# Substitutions in a minibinder against an IS30 family transposase

The target was an IS30 family transposase from Bacillota, possibly just one domain of it.

Target sequence: MRKAALNNLKGRSIEQRPEEVKKRDEYGNWEMDSVVGSGKACLLVLTERKTRQEKIFKMNNKTQEEVKKVIDRIEREYKDEFSNIFKSITMDNGGEFLNKDGIERTCLKDGKRRTTCYYAHPYSAWERGSNEVANKLIRRFVPKGTNIDKLKESEIKRIENWINNYPRRMFGYKSANQMVI

Starting binder: DEKELEEIFEFLKELAKNYTKKELKNQARVKLEYYKEVKDKDEESKPYAKMLLKEYKYFKKEVKKR

Computed backbone of the complex, before any changes:
Amino acid sequence: MRKAALNNLKGRSIEQRPEEVKKRDEYGNWEMDSVVGSGKACLLVLTERKTRQEKIFKMNNKTQEEVKKVIDRIEREYKDEFSNIFKSITMDNGGEFLNKDGIERTCLKDGKRRTTCYYAHPYSAWERGSNEVANKLIRRFVPKGTNIDKLKESEIKRIENWINNYPRRMFGYKSANQMVI
Amino acid sequence: DEKELEEIFEFLKELAKNYTKKELKNQARVKLEYYKEVKDKDEESKPYAKMLLKEYKYFKKEVKKR
Repeated sequence: MRKAALNNLKGRSIEQRPEEVKKRDEYGNWEMDSVVGSGKACLLVLTERKTRQEKIFKMNNKTQEEVKKVIDRIEREYKDEFSNIFKSITMDNGGEFLNKDGIERTCLKDGKRRTTCYYAHPYSAWERGSNEVANKLIRRFVPKGTNIDKLKESEIKRIENWINNYPRRMFGYKSANQMVI
Repeated sequence: DEKELEEIFEFLKELAKNYTKKELKNQARVKLEYYKEVKDKDEESKPYAKMLLKEYKYFKKEVKKR
């Protein structure tokens, strides 16, 4: 049993998500995951549950510090709008995700909460969700064992744009970008 | 959808221009694994399965060139 999964007993469980988050009816509820390669670098992937909008970032390594840096970067871009765009973030109990306060607390103000984190159950069967679908699309571009250290920011943006413009049968073949209002 | 699959394949070729022989071998192996997972899944997966095999063959040929 991984130590990180056992240590996250204090996190909010996915069952504690409000009904509107569970239904995928409201924009602003994201699933977060990491995509590993053969080197130290990995991708941080956020998938919006209603629209399947993707945001993909390179992390230098799979650590809590790198996750926090990415979330802080996103907040600096969106500023006061961050909380409206990222109302919640759900993730597994991976060690890189266990700094709940680092993810939830704004980097722009006196430590106020910028989002609400929820955690999947430790080591039970929850591989299914928006992240599972998103990871399969990303893996078409970044197959298992790819050295992500060699992946350029411009190439990551191309993947992100492709995925966000990909026609999806569940939306009558509209893309994630077409679903975002 | 088949247009989208071709776009992905062209992107993969661009990324692979500077891959080592070891990295190309990994790409071939993974594409074969993906093919095996989807080849008998359903009718809608058949174009993707066909493309995966095409990608596999491409990476195998590239290994021989490096």

All structures and binding effects described here were computed, not measured.

## Phe11Lys and Glu44Leu

With Phe11Lys and Glu44Leu, predicted affinity fell far below that of the starting design. Binder Phe11, in the first helix, had rested against target Phe141, Arg158 and Ile159, while Glu44, in the third, formed a salt bridge with target Arg169. The variant had no reliable pose. Placing a charge in a greasy patch and removing an ion pair could both have hurt.

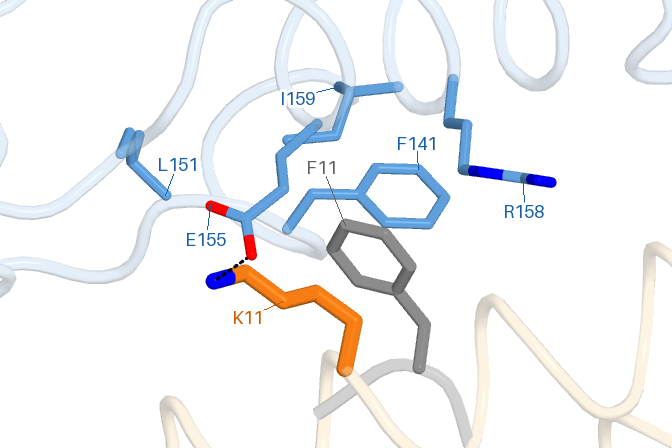
Phe11Lys near target Phe141, Arg158 and Ile159, with the old side chain gray, the new one orange and target residues blue. Each close-up shows one of several predicted models, with close polar atoms joined by dashes; the discussion ignores those that don't recur across predictions.

## Gln27Tyr and Tyr34Phe

Introducing Gln27Tyr and Tyr34Phe lowered predicted binding. Both original second-helix residues had leaned on target Pro143, with Gln27 hydrogen-bonding to target Thr146 and Tyr34 to the Lys144 backbone. Either bond might have been missed, but the variant's placement was too uncertain to tell.

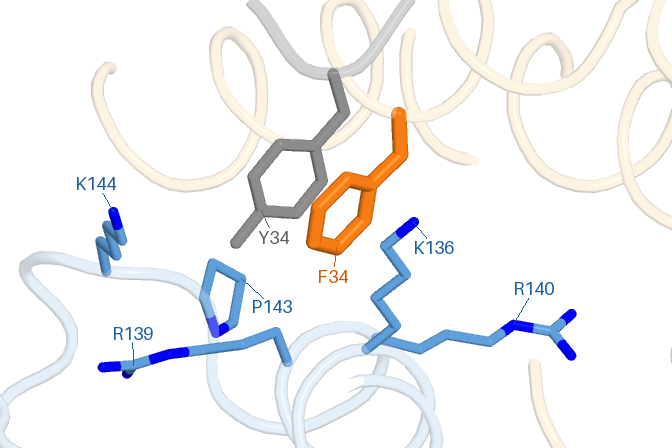
Tyr34Phe beside target Arg140, Pro143 and Lys144.

## Tyr34Phe

Modelled engagement of the target by the Tyr34Phe variant waned sharply, and no dependable pose emerged. Phenylalanine keeps the ring but lacks the hydroxyl, suggesting that the bond to the backbone of target Lys144 mattered in the starting design.

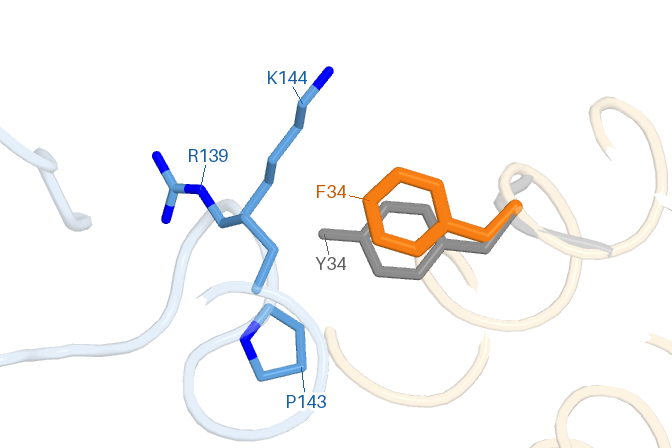
Tyr34Phe, overlaid on the earlier pose, with target Arg139, Pro143 and Lys144.

## Glu14Lys, Glu23Arg and Asn26Thr

The computation for Glu14Lys, Glu23Arg and Asn26Thr gave much weaker binding. Binder Glu14 and Glu23 had paired with target Arg158 and Lys150, and Asn26 had hydrogen-bonded to the backbone of target Lys144 and Gly145. The variant could not be placed confidently, plausibly because two attractions had become repulsions, although the shorter threonine may have contributed.

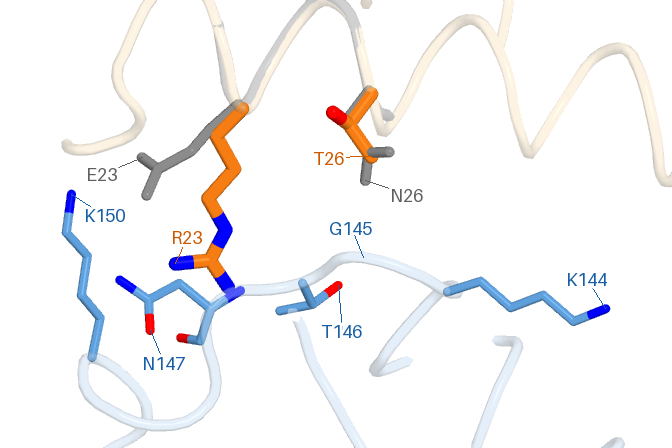
Asn26Thr and Glu23Arg, overlaid on the earlier pose, near target Lys144, Gly145 and Lys150.

## Phe11Met and Leu12Lys

In the Phe11Met and Leu12Lys variant, predicted recognition of the target was far poorer, with no trustworthy pose. Both original residues had touched target Phe141. Methionine is hydrophobic but lacks a flat ring, and lysine brings a charge, so either could have disturbed that packing.

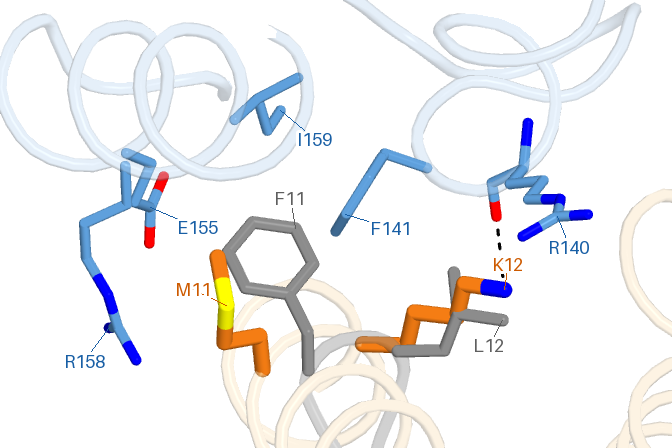
Phe11Met and Leu12Lys near target Phe141, Arg158 and Ile159.

## Glu4Met and Glu7Asp

Glu4Met with Glu7Asp seemed to help binding greatly in the model, and this design became the current lead. Near the start of the first helix, Glu4 had lain against target Trp162 and Tyr166, whereas Met4 contacted Phe141 and Tyr166. Asp7 settled against target Trp162, which Glu7 had only grazed. Methionine probably suited these aromatic surroundings better than a carboxylate did, but the two substitutions were never separated.

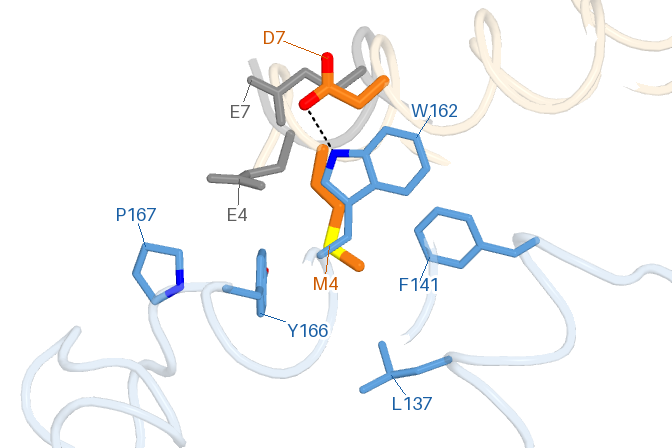
Glu4Met and Glu7Asp with target Phe141, Trp162 and Tyr166.

## Lys31Met

With Lys31Met, predicted affinity improved over the current lead, and the substitution was kept. Lys31, in the second helix, had been resting on target Pro143. Met31 lay against target Arg140 instead, in a shifted pose where binder Met4 and Ile8 reached target Trp162 and Leu12 regained Phe141. Removing a positive charge near an arginine may have eased this rearrangement.

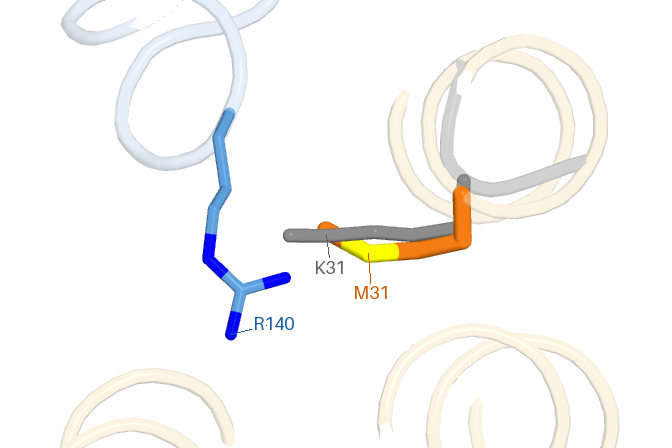
Lys31Met beside target Arg140, with the old binder superimposed on the new pose.

## Tyr34Phe in the Met31 background

Introducing Tyr34Phe here lowered predicted binding steeply. Binder Tyr34 now lay along target Lys136 and Arg140 and hydrogen-bonded to the Lys136 backbone. Phe34 kept the packing without the bond, and binder Asp42 and Glu44 lost touch with target Tyr173. In this background, the hydroxyl apparently helped position the binder.

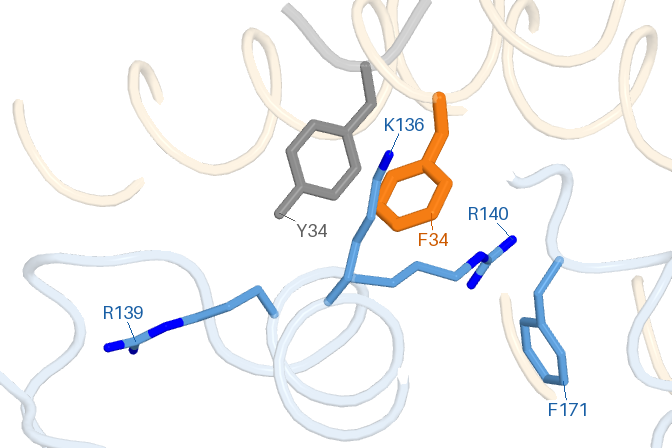
Tyr34Phe with target Lys136, Arg140 and Phe171.

## Tyr19Met

Computed engagement by the Tyr19Met variant dropped greatly. Tyr19, in the loop after the binder's first helix, had rested on target Thr146. The variant lacked a credible pose, a large effect that this modest contact did not readily explain.

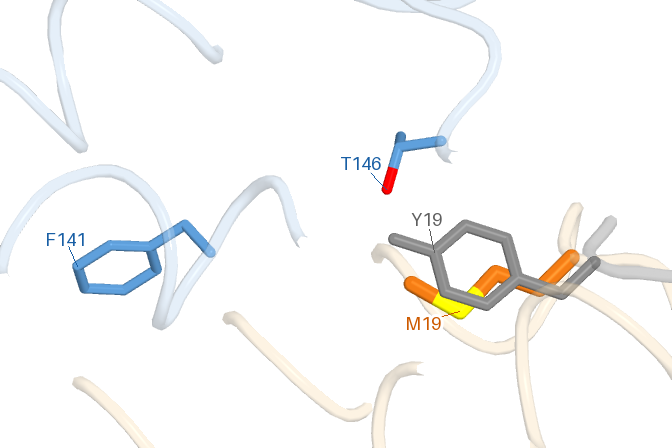
Tyr19Met near target Phe141 and Thr146.

## Phe11Gln, Lys41Phe and Glu55Asn

For Phe11Gln, Lys41Phe and Glu55Asn, computed binding was much weaker and the pose unresolved. Binder Phe11 had nestled among target Phe141, Glu155, Arg158, Ile159 and Trp162, and Glu55 had formed a salt bridge with target Arg140. Loop residue Lys41 had merely brushed target Arg169, so losing the ring or the ion pair seemed the likelier cause.

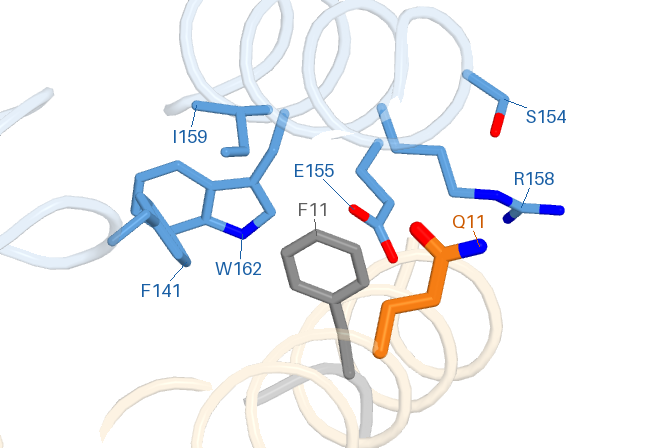
Phe11Gln amid target Phe141, Arg158, Ile159 and Trp162.

## Glu62Leu

In the Glu62Leu variant, predicted recognition was better, making it the current lead. Neither residue, late in the third helix, touched the target consistently, and binder Met31 lost its contact with target Arg140. The contacts therefore did not explain the gain.

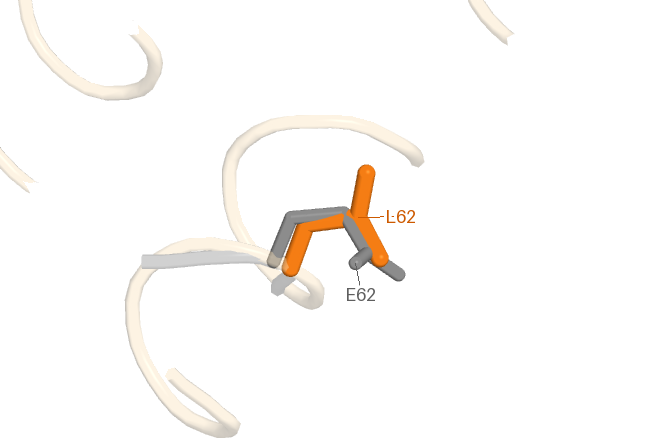
Glu62Leu, with no target residue close enough to draw.

## Asp42Pro and Tyr48Leu

Asp42Pro with Tyr48Leu appeared to hurt predicted binding badly, leaving no convincing pose. Binder Asp42, in a loop, had hydrogen-bonded to target Tyr173, and Tyr48, in the third helix, had lain against target Arg140. Proline restricts the backbone and leucine offers arginine no aromatic face, so either might have been responsible.

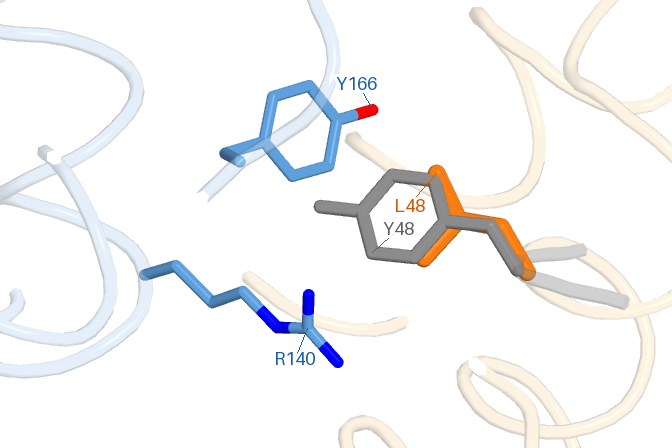
Tyr48Leu near target Arg140 and Tyr166.

## Glu37Lys

With Glu37Lys, predicted affinity fell well below the current lead's. Glu37, in the second helix, had formed a salt bridge with target Lys136, whereas Lys37 found no steady partner. This lone substitution suggested that the site favored a negative charge, and a bridge gained between binder Glu14 and target Arg158 did not compensate.

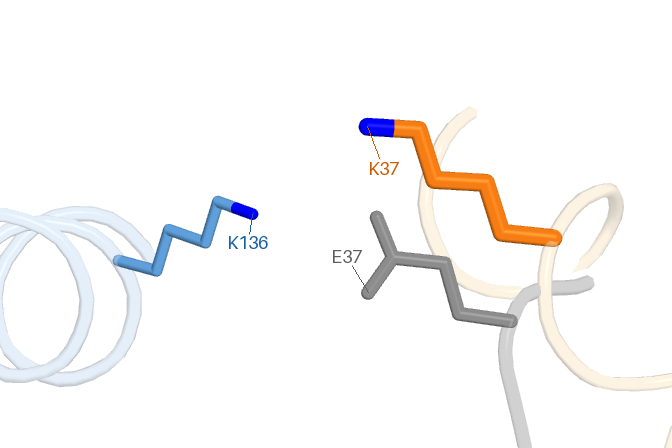
Glu37Lys and target Lys136.

## Leu15Tyr and Glu23Gln

Introducing Leu15Tyr and Glu23Gln greatly lowered predicted binding, and the pose became uncertain. Binder Leu15 had fitted against target Leu151 and Glu155, while Glu23 bonded to the backbone of target Asn147 and paired with Lys150. Tyrosine may have been too bulky, and neutral glutamine cannot form a salt bridge.

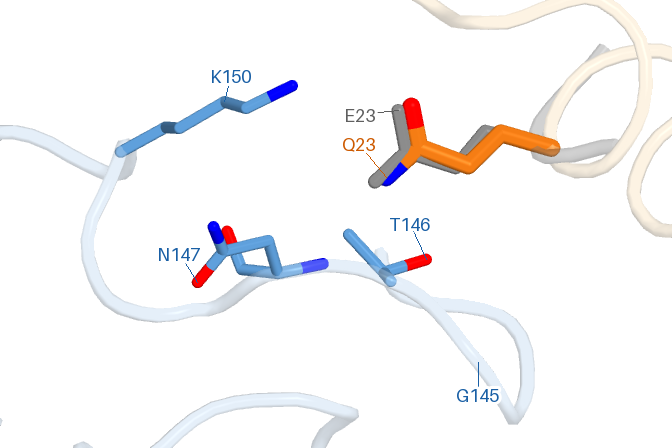
Glu23Gln, overlaid on the earlier pose, near target Asn147 and Lys150.

## Arg29His and Glu44Arg

Modelled engagement by the Arg29His and Glu44Arg variant waned markedly. Binder Arg29 had scarcely reached target Lys144, and His29 made no lasting contact. Arg44 lay on target Tyr173, as Glu44 had. Elsewhere, contacts were reshuffled, with binder Leu15, Val30 and Tyr48 leaving target Leu151, Pro143 and Arg140, respectively. The local changes alone gave no clear explanation.

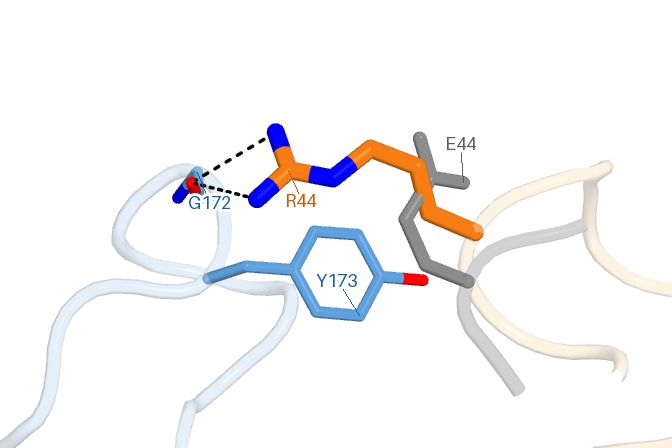
Glu44Arg beside target Gly172 and Tyr173.

## Glu23Asp

Computed binding for Glu23Asp was far weaker, without a settled pose. Aspartate keeps the charge but is one carbon shorter, so it may have struggled to reach both target Lys150 and the Asn147 backbone. Together with the arginine and glutamine variants, this suggested that binder position 23 needed length as well as negative charge.

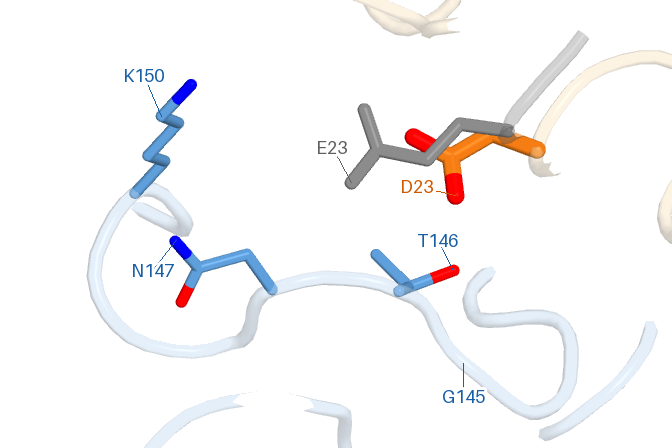
Glu23Asp near target Asn147 and Lys150.

## Phe11Gln and Glu44Pro

In the Phe11Gln and Glu44Pro variant, predicted recognition was much poorer, and placement was unreliable. Glutamine again replaced the ring that sat among target Phe141, Ile159 and Trp162. Proline replaced a residue touching target Tyr173 and may also have distorted the binder's third helix.

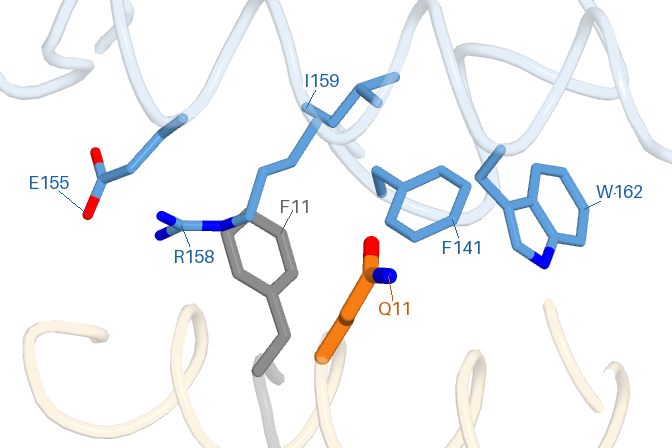
Phe11Gln among target Phe141, Arg158, Ile159 and Trp162.

## Tyr19Met, Tyr34Phe and Leu53Lys

Tyr19Met, Tyr34Phe and Leu53Lys together seemed to help predicted binding, and all were kept. Binder Tyr19 had only skimmed target Phe141 and Thr146, and neither Met19 nor either residue at position 53 made steady contact. Phe34 gave up the bond to the target Lys136 backbone but kept its packing on Lys136 and Arg140 and added Phe171. Binder Val38 also reached target Met170, and Glu44 paired with Arg169.

Tyr19Met and Tyr34Phe had each been unfavorable alone in earlier backgrounds, so their effects evidently depended on context. The new hydrophobic packing may have offset the missing bond, but no single substitution could be credited.

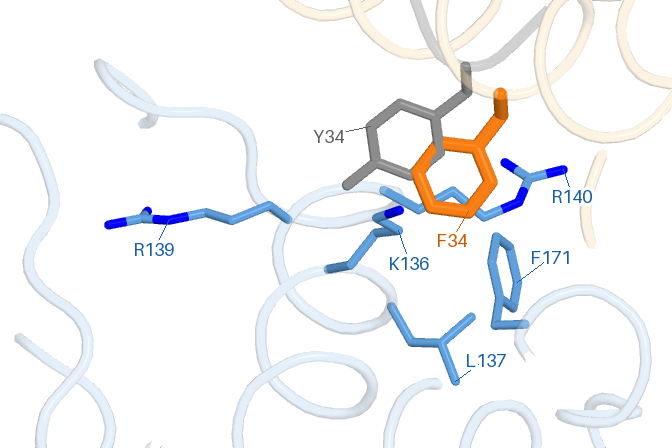
Tyr34Phe with target Lys136, Arg140 and Phe171.

## What the predictions favored for this target

That last design was the best overall, with a confidently modelled interface and far better predicted binding than the start. It carried Glu4Met, Glu7Asp, Tyr19Met, Lys31Met, Tyr34Phe, Leu53Lys and Glu62Leu.

Final binder: DEKMLEDIFEFLKELAKNMTKKELKNQARVMLEFYKEVKDKDEESKPYAKMLKKEYKYFKKLVKKR

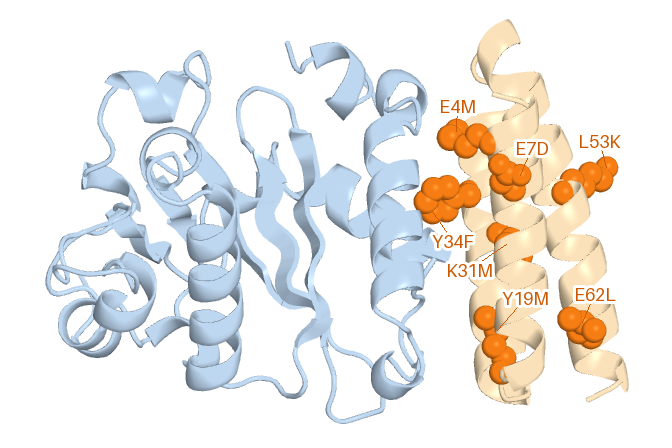
The final complex, with the target pale blue, the binder pale orange and side chains that differ from the start as orange spheres.

The predictions favored a hydrophobic first helix, with binder Met4, Ile8, Phe11 and Leu15 covering target Phe141, Leu151, Ile159, Trp162 and Tyr166. Every design that replaced Phe11 fared much worse, although it was never changed alone. Binder Phe34, Val38 and Tyr48 covered another patch around target Met170 and Phe171. Position 34 held an aromatic ring throughout, and the value of its hydroxyl depended on the background. At position 31, methionine was preferred to lysine.

Around this packing, acidic binder residues met the target's positive charges: Glu23 with Lys150, Glu37 with Lys136, Asp42 and Glu44 with Arg169, and Glu55 with Arg140. Binder Asn26 and Gln27 added hydrogen bonds to the target backbone. The clearest things to avoid, according to the predictions, were shortening Glu23 and reversing the charge of Glu37. Combined substitutions also argued, less directly, against polar residues at binder positions 11 and 12 and prolines at 42 and 44.